Q: The target is NADH-quinone oxidoreductase from Bacillota: MESNQVMKQIKEKYQQVEILDNHLLVPETDIKAVMKELRDAYGYNVLSNETAVDYQEYFEVIYNICRVPEGDMINIKVKIDREKAEIPSVVDIWPSAGWQEREIFDLLGIRFTDHPDMRRILLEDDFEGHPLRRDFKWVGGRD

The starting binder is a nanobody: EVQLVESGGGLVQAGGSLRLSCVASGINFERALLAWYRQPPGNERDWVATIYKSMAVYADSVKGRFTVSRDNAKNTLYLQMNSLEPEDTATYYCWDLIRNIWGQGTLVTVSS

Structure prediction before any mutation:
Amino acid sequence: MESNQVMKQIKEKYQQVEILDNHLLVPETDIKAVMKELRDAYGYNVLSNETAVDYQEYFEVIYNICRVPEGDMINIKVKIDREKAEIPSVVDIWPSAGWQEREIFDLLGIRFTDHPDMRRILLEDDFEGHPLRRDFKWVGGRD
Amino acid sequence: EVQLVESGGGLVQAGGSLRLSCVASGINFERALLAWYRQPPGNERDWVATIYKSMAVYADSVKGRFTVSRDNAKNTLYLQMNSLEPEDTATYYCWDLIRNIWGQGTLVTVSS
Repeated sequence: MESNQVMKQIKEKYQQVEILDNHLLVPETDIKAVMKELRDAYGYNVLSNETAVDYQEYFEVIYNICRVPEGDMINIKVKIDREKAEIPSVVDIWPSAGWQEREIFDLLGIRFTDHPDMRRILLEDDFEGHPLRRDFKWVGGRD
Repeated sequence: EVQLVESGGGLVQAGGSLRLSCVASGINFERALLAWYRQPPGNERDWVATIYKSMAVYADSVKGRFTVSRDNAKNTLYLQMNSLEPEDTATYYCWDLIRNIWGQGTLVTVSS
């Protein structure tokens, strides 16, 4: 089954999912179920990348998942509330998400619920703030 | 030893372009969290852009005019500056946020 047909079947089952160009836009409330189904029913066995972007009004979490050996990819995006800044972890689906979600937490301050070890991985524990946020301010040399 | 060395600064006419380079040594460049800051004469350092892997974020004052990029093979961070304005006159620094190491800076002067 081709990836565009997989996306159509996901949208049929999860009516709040949108298909935009070549990606799925998935509500936060459906993300864990959708991702588990993509892995278990459709064979998307590799998380090749997980990133995030600060759009000021909201955060967007971005996933690229692949089927090996087929080689096709689906892009998934989730918009989350910037103030709450929480989303379920997918580490129990793809173990490689573990350190990627810690990078996103470290740099953007997005918390991944049910993650087994949600703490900074790049910056020191006492570093103030999240440097990939648009409102990050560095106070170097000033006390 | 960790070092960051900026280059590419100079005098340019308003509306012109420059590309700044920051060569890093002694770090795992692919996993570095890097930023460009600038210090206008007599003022504090202002944030310009930050990059980690493919994720980049820009100050509003430079968005659409400046582009940050990286060449992992050369351990080099770039800042492409287009449509330069006199207000862009500053010493530009690269910063490794993880190691808290700054370069020496490179001066950009934009004449009207």

A: All structures and outcomes here are computed predictions, with no measurements behind them.

Q: Numbering sequentially along each chain, the first step mutates binder tyrosine 52 to glycine in CDR2. Tyr52 hydrogen bonds to target Glu103 and rests against it, Leu107 and Leu122. What happens?

A: The modelled interaction gets much weaker, so the start remains the running best. The variant has no reliable placement, probably because glycine supplies neither the ring nor its hydrogen bond.

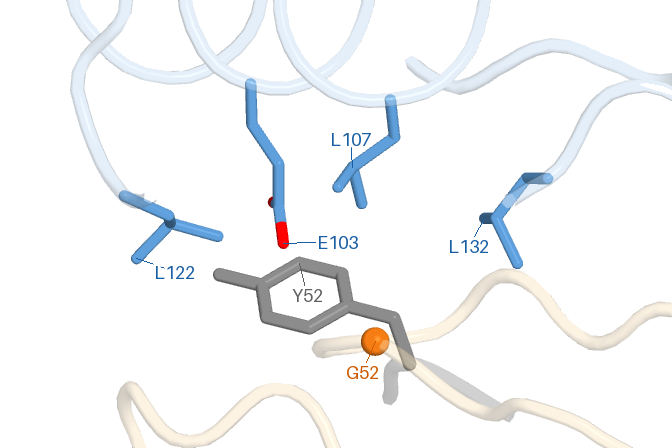
Tyrosine 52 to glycine, with the old residue gray, the new one orange, and target Glu103, Leu107, Leu122 and Leu132 blue. Only one of the repeated predictions is pictured each time, with dashes for its possible hydrogen bonds; the description keeps to bonds found in a majority of the models.

Q: What about tyrosine 58 to threonine, where the CDR2 tyrosine only grazes target Arg134?

A: This strengthens the modelled interaction and becomes the running best. The backbone of Thr58 hydrogen bonds to Arg134, and binder Asp60 gains a hydrogen bond to target Gln56. Shedding a little-used ring may let this stretch settle better.

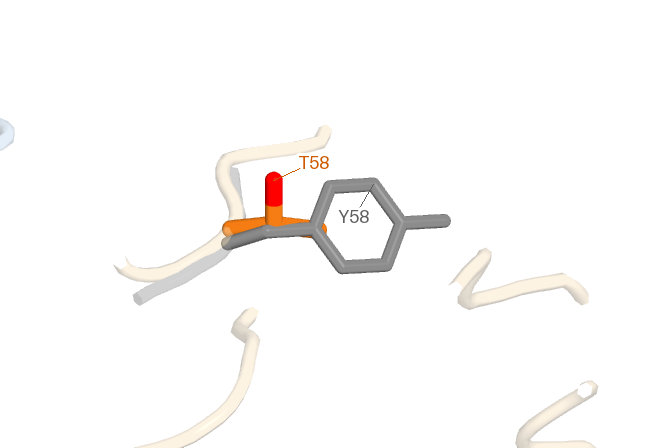
Tyrosine 58 to threonine, with no target residue near enough to be drawn.

Q: Next, tyrosine 52 to asparagine comes with isoleucine 98 to threonine. Tyr52 lies against target Glu103, Leu107 and Leu122, while Ile98 in CDR3 brushes target Leu122 and Leu123.

A: The modelled interaction is far weaker, and both are dropped. No dependable pose emerges. Losing the ring again is a plausible cause, though this step cannot separate the mutations.

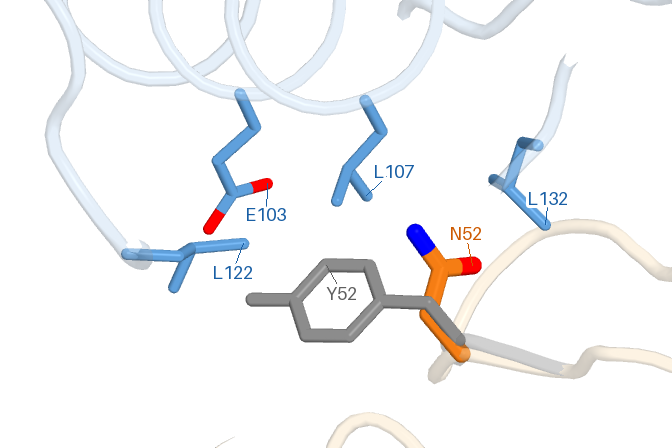
Tyrosine 52 to asparagine, laid onto the earlier design's pose, with target Glu103, Leu107, Leu122 and Leu132.

Q: And leucine 97 to tryptophan with isoleucine 98 to threonine? In CDR3, Leu97 contacts target Pro131, and Ile98 skims Leu122 and Leu123.

A: Together they weaken the modelled interaction greatly, so neither stays. Trp97 meets target Phe127, Trp138 and Arg142 instead of Pro131, and Thr98 just reaches Arg142. The loop seems displaced, and either mutation could be responsible.

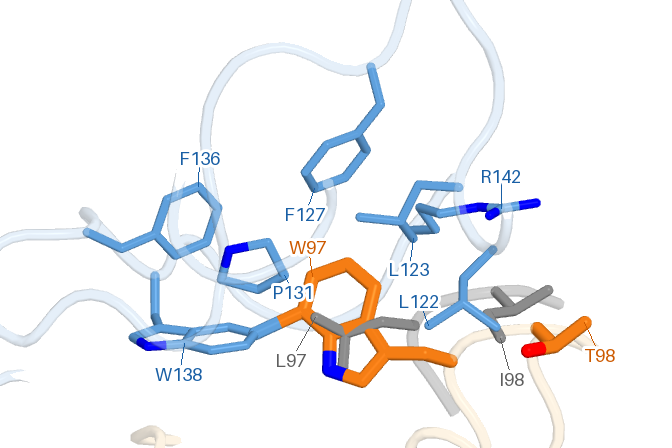
Leucine 97 to tryptophan and isoleucine 98 to threonine, with target residues including Leu122, Phe127, Pro131, Trp138 and Arg142.

Q: Lys53 in CDR2 forms a salt bridge with target Glu103. What does lysine 53 to arginine do?

A: The modelled interaction stays about level, and lysine remains. Arg53 keeps the bridge and adds contact with target Trp99, which suggests that the shared positive charge matters more than the extra surface.

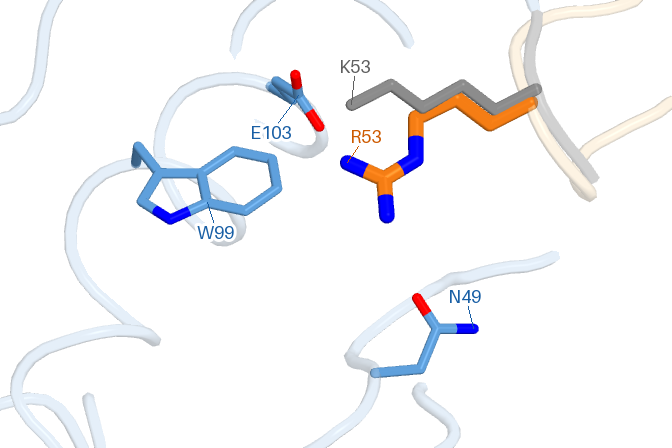
Lysine 53 to arginine, with target Asn49, Trp99 and Glu103.

Q: How about isoleucine 98 to leucine, given that light touch on target Leu122 and Leu123?

A: There is little change in the modelled interaction, so isoleucine stays. Leu98 sits more fully against both leucines, but binder Leu33 loses its contact with Leu123, perhaps cancelling the gain.

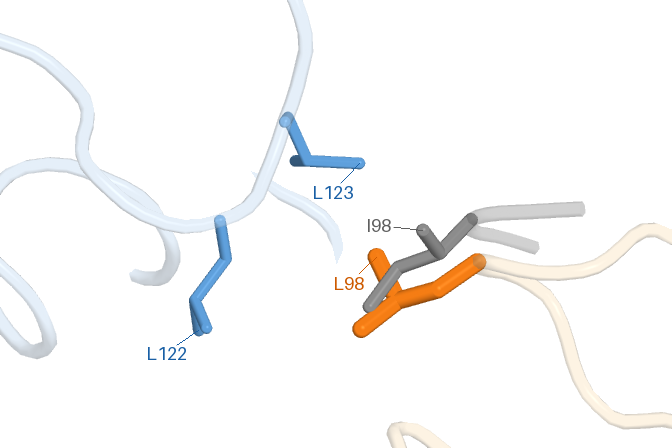
Isoleucine 98 to leucine, with target Leu122 and Leu123.

Q: The next step pairs tyrosine 52 to arginine with lysine 53 to arginine. Both old residues engage target Glu103, and the tyrosine also covers Leu107 and Leu122.

A: The modelled interaction weakens sharply, and the pair is discarded. Yet both arginines form salt bridges with Glu103, and Arg52 still touches the leucines. Arg53 also hydrogen bonds to target Asn49 and meets Trp99, while binder Met55 reaches Glu103.

These contacts do not explain the loss. Since Arg53 alone is neutral, suspicion falls on Arg52, whose charge may be costly to bury beside leucines and another positive residue.

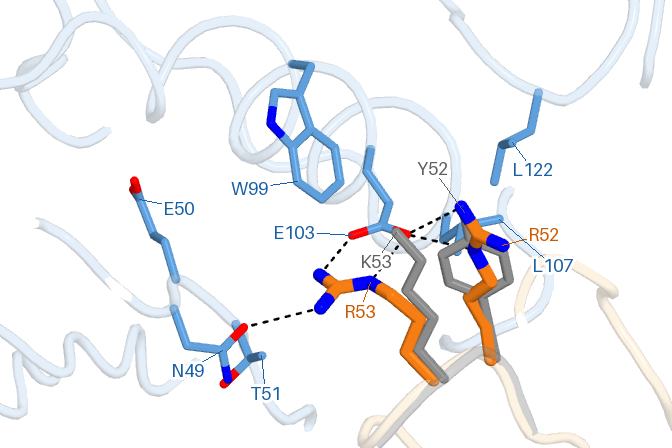
Tyrosine 52 to arginine and lysine 53 to arginine, with target residues including Asn49, Trp99, Glu103, Leu107 and Leu122.

Q: What of leucine 33 to tryptophan with threonine 58 to aspartate? Leu33 in CDR1 nestles against target Leu107, Leu123 and Pro131, and Thr58 has its backbone bond to Arg134.

A: A much weaker modelled interaction leaves the running best in place. The variant cannot be positioned with confidence. Tryptophan may overfill that hydrophobic patch, but aspartate could also contribute.

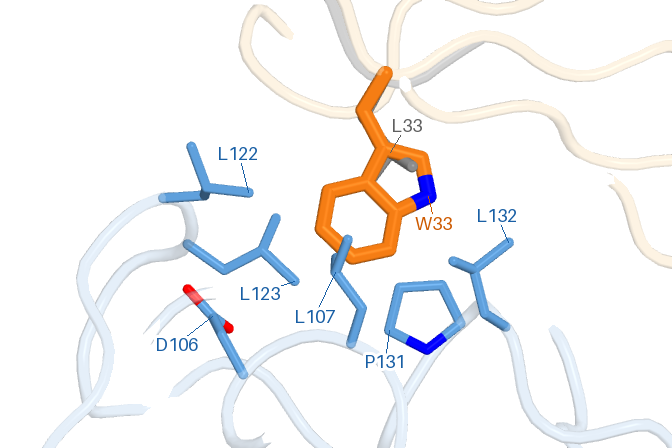
Leucine 33 to tryptophan, laid onto the earlier design's pose, with target residues including Leu107, Leu123 and Pro131.

Q: And leucine 97 to threonine, at the contact with target Pro131?

A: The modelled interaction is essentially unchanged, and leucine is retained. Thr97 makes no consistent contact with the target, so the leucine's touch on Pro131 probably contributes little.

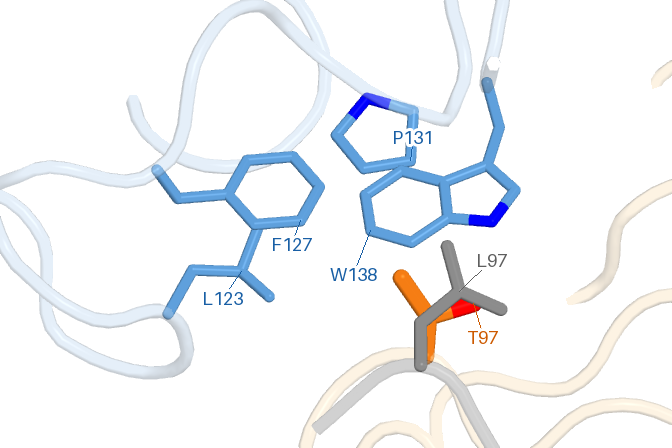
Leucine 97 to threonine, with target Leu123, Phe127, Pro131 and Trp138.

Q: Val57 in CDR2 lies against target Leu132 and Arg134. What follows from valine 57 to threonine?

A: The modelled interaction gets stronger, and Thr57 joins Thr58 in the running best. It keeps both contacts and hydrogen bonds to the backbone of Leu132. Binder Thr50 gains a hydrogen bond to the backbone of target Pro131, and binder Trp47 meets target Arg134 and Phe136, although Thr58 loses its bond. Threonine likely suits this spot because it offers a hydroxyl within valine's shape.

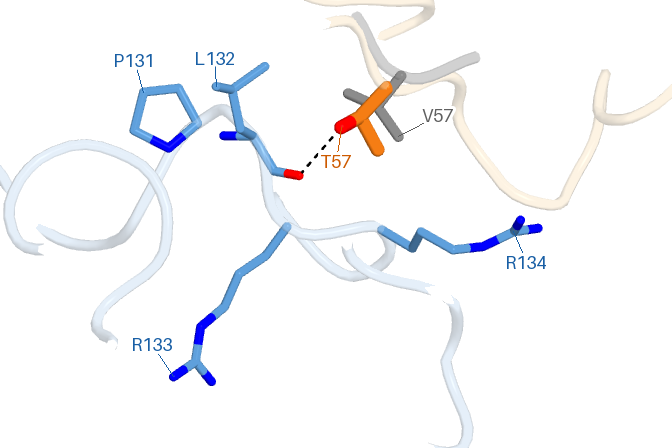
Valine 57 to threonine, with target Pro131, Leu132, Arg133 and Arg134.

Q: Then comes threonine 57 to valine with isoleucine 98 to lysine. Thr57 has that bond to target Leu132, and Ile98 now rests on target Leu122.

A: This makes the modelled interaction far weaker, and neither is kept. Val57 still touches Leu132 and Arg134, but the previous step's new contacts vanish and the Thr58 bond returns. Lys98 hydrogen bonds to the backbone of Leu122. The loss exceeds the earlier gain, hinting that a charge beside this leucine adds its own cost.

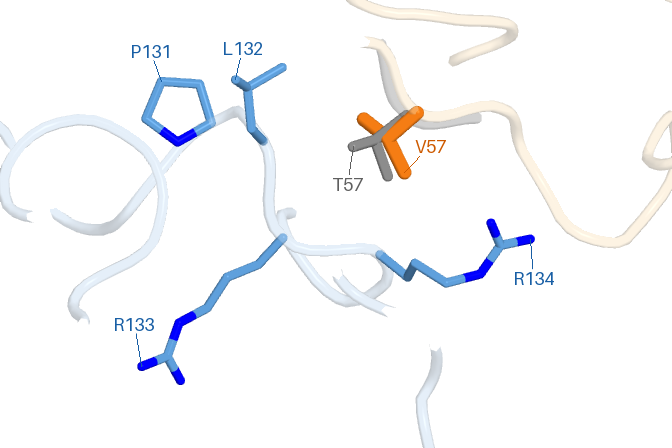
Threonine 57 to valine, with target Pro131, Leu132, Arg133 and Arg134.

Q: What about threonine 50 to isoleucine? This CDR2 threonine touches target Pro131 and Leu132 and bonds to the proline's backbone.

A: The modelled interaction weakens, so the running best stands. Ile50 keeps both neighbors and reaches target Phe136, but lacks the hydrogen bond. Binder Trp47 trades its packing against Arg134 and Phe136 for a bond to the Phe136 backbone. The gains apparently fall short of the losses.

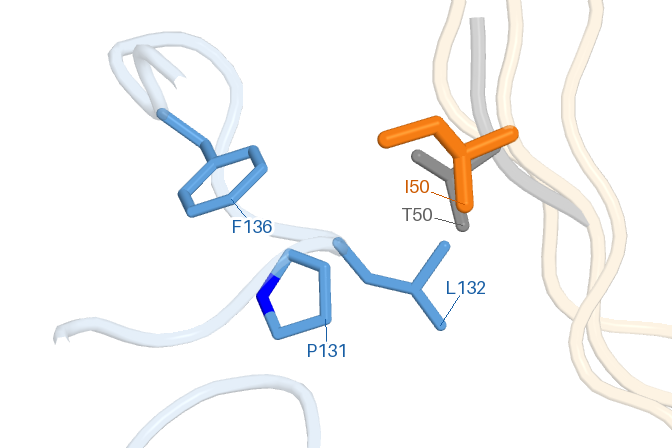
Threonine 50 to isoleucine, with target Pro131, Leu132 and Phe136.

Q: How does leucine 97 to methionine fare, where the leucine touches target Pro131?

A: It gives a weaker modelled interaction and is set aside. Met97 contacts target Phe127 and Phe136 as well as Pro131, so lost contact is no explanation. Holding a longer, flexible side chain still may cost more than it returns.

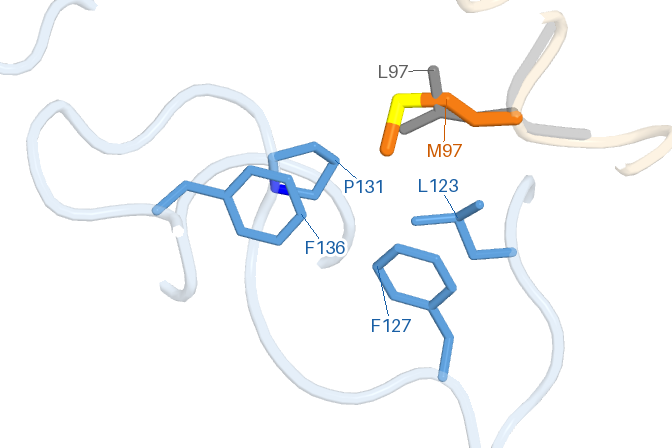
Leucine 97 to methionine, with target Leu123, Phe127, Pro131 and Phe136.

Q: And tyrosine 52 to tryptophan, where the tyrosine bonds to target Glu103 and covers Leu107 and Leu122?

A: The modelled interaction holds roughly steady, and tyrosine stays. Trp52 reproduces the hydrogen bond and the packing, suggesting that this site wants an aromatic ring bearing a hydrogen bond donor.

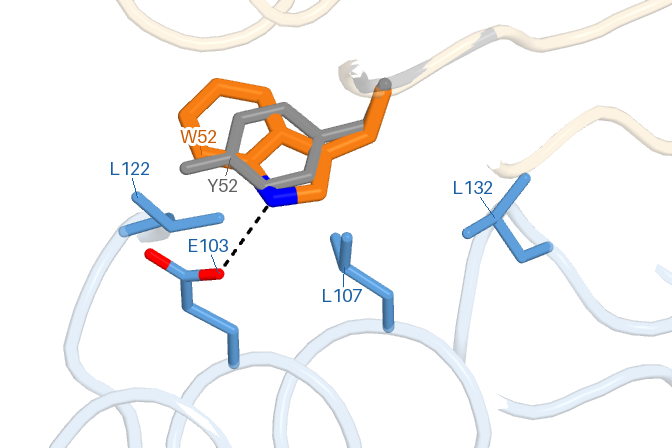
Tyrosine 52 to tryptophan, with target Glu103, Leu107, Leu122 and Leu132.

Q: What does threonine 57 to glutamate do? Thr57 bonds to the backbone of target Leu132 and touches both it and Arg134.

A: The modelled interaction becomes much weaker, so threonine remains. Glu57 forms a salt bridge with Arg134 but loses Leu132. Binder Thr50 also lets go of target Pro131, and binder Trp47 of Phe136. One charge pair seemingly cannot replace that close fit.

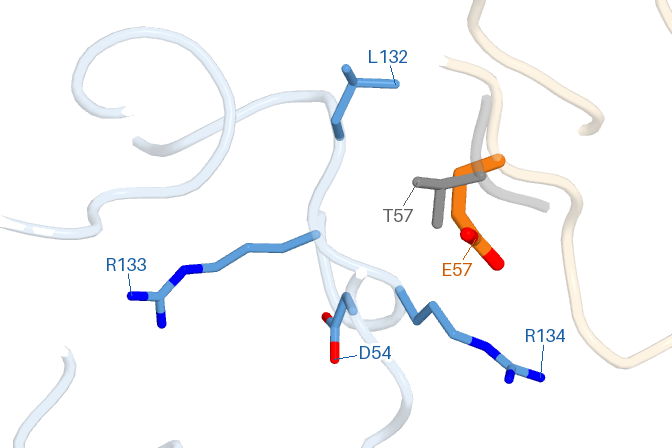
Threonine 57 to glutamate, with target Asp54, Leu132, Arg133 and Arg134.

Q: Now threonine 50 to isoleucine comes with tryptophan 95 to phenylalanine. Thr50 contacts target Pro131 and Leu132, and Trp95 in CDR3 leans on target Trp138.

A: The modelled interaction gets stronger, and both enter the running best. Ile50 touches Pro131, Leu132 and Phe136, while Phe95 keeps Trp138. Binder Trp47 loses Arg134 and bonds to the Phe136 backbone, this time also staying packed against that residue. Binder Trp102 loses Trp138.

Since Ile50 alone is unfavorable, Phe95 makes the difference in its company, perhaps because a smaller ring leaves room to settle. Its effect without Ile50 is unknown.

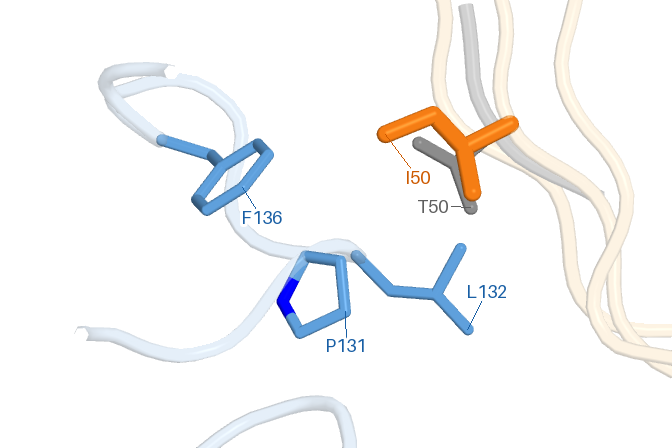
Threonine 50 to isoleucine, with target Pro131, Leu132 and Phe136.

Q: Which design is best overall?

A: This one, with a confidently predicted interface and a far stronger modelled interaction than the start. It carries Ile50, Thr57, Thr58 and Phe95: EVQLVESGGGLVQAGGSLRLSCVASGINFERALLAWYRQPPGNERDWVAIIYKSMATTADSVKGRFTVSRDNAKNTLYLQMNSLEPEDTATYYCFDLIRNIWGQGTLVTVSS

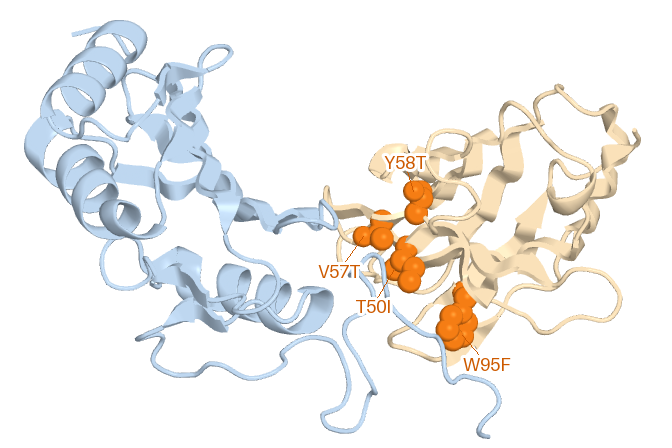
The whole final complex, with the target pale blue, the binder pale orange and side chains that differ from the start as orange spheres.

Q: What does this target want from a binder?

A: The predictions favor an aromatic hydrogen bond donor at binder position 52, facing target Glu103, Leu107 and Leu122, with lysine or arginine at 53. They favor threonine at 57 to reach the backbone of target Leu132, and threonine over tyrosine at 58. Isoleucine at 50 is favored when paired with phenylalanine at 95, against target Phe136 and Trp138 respectively. Binder Leu33, Tyr37, Trp47 and Met55 supply further packing, and Asp60 forms a salt bridge with target Arg134. Leucine or threonine serves at 97, and isoleucine or leucine at 98.

The predictions disfavor losing the ring at 52, glutamate at 57 and methionine at 97. Tryptophan at 33 or 97, aspartate at 58, and threonine or lysine at 98 are suspect, though seen only in paired mutations. Overall, a close fit that satisfies the target's backbone appears to count for more than added bulk or charge.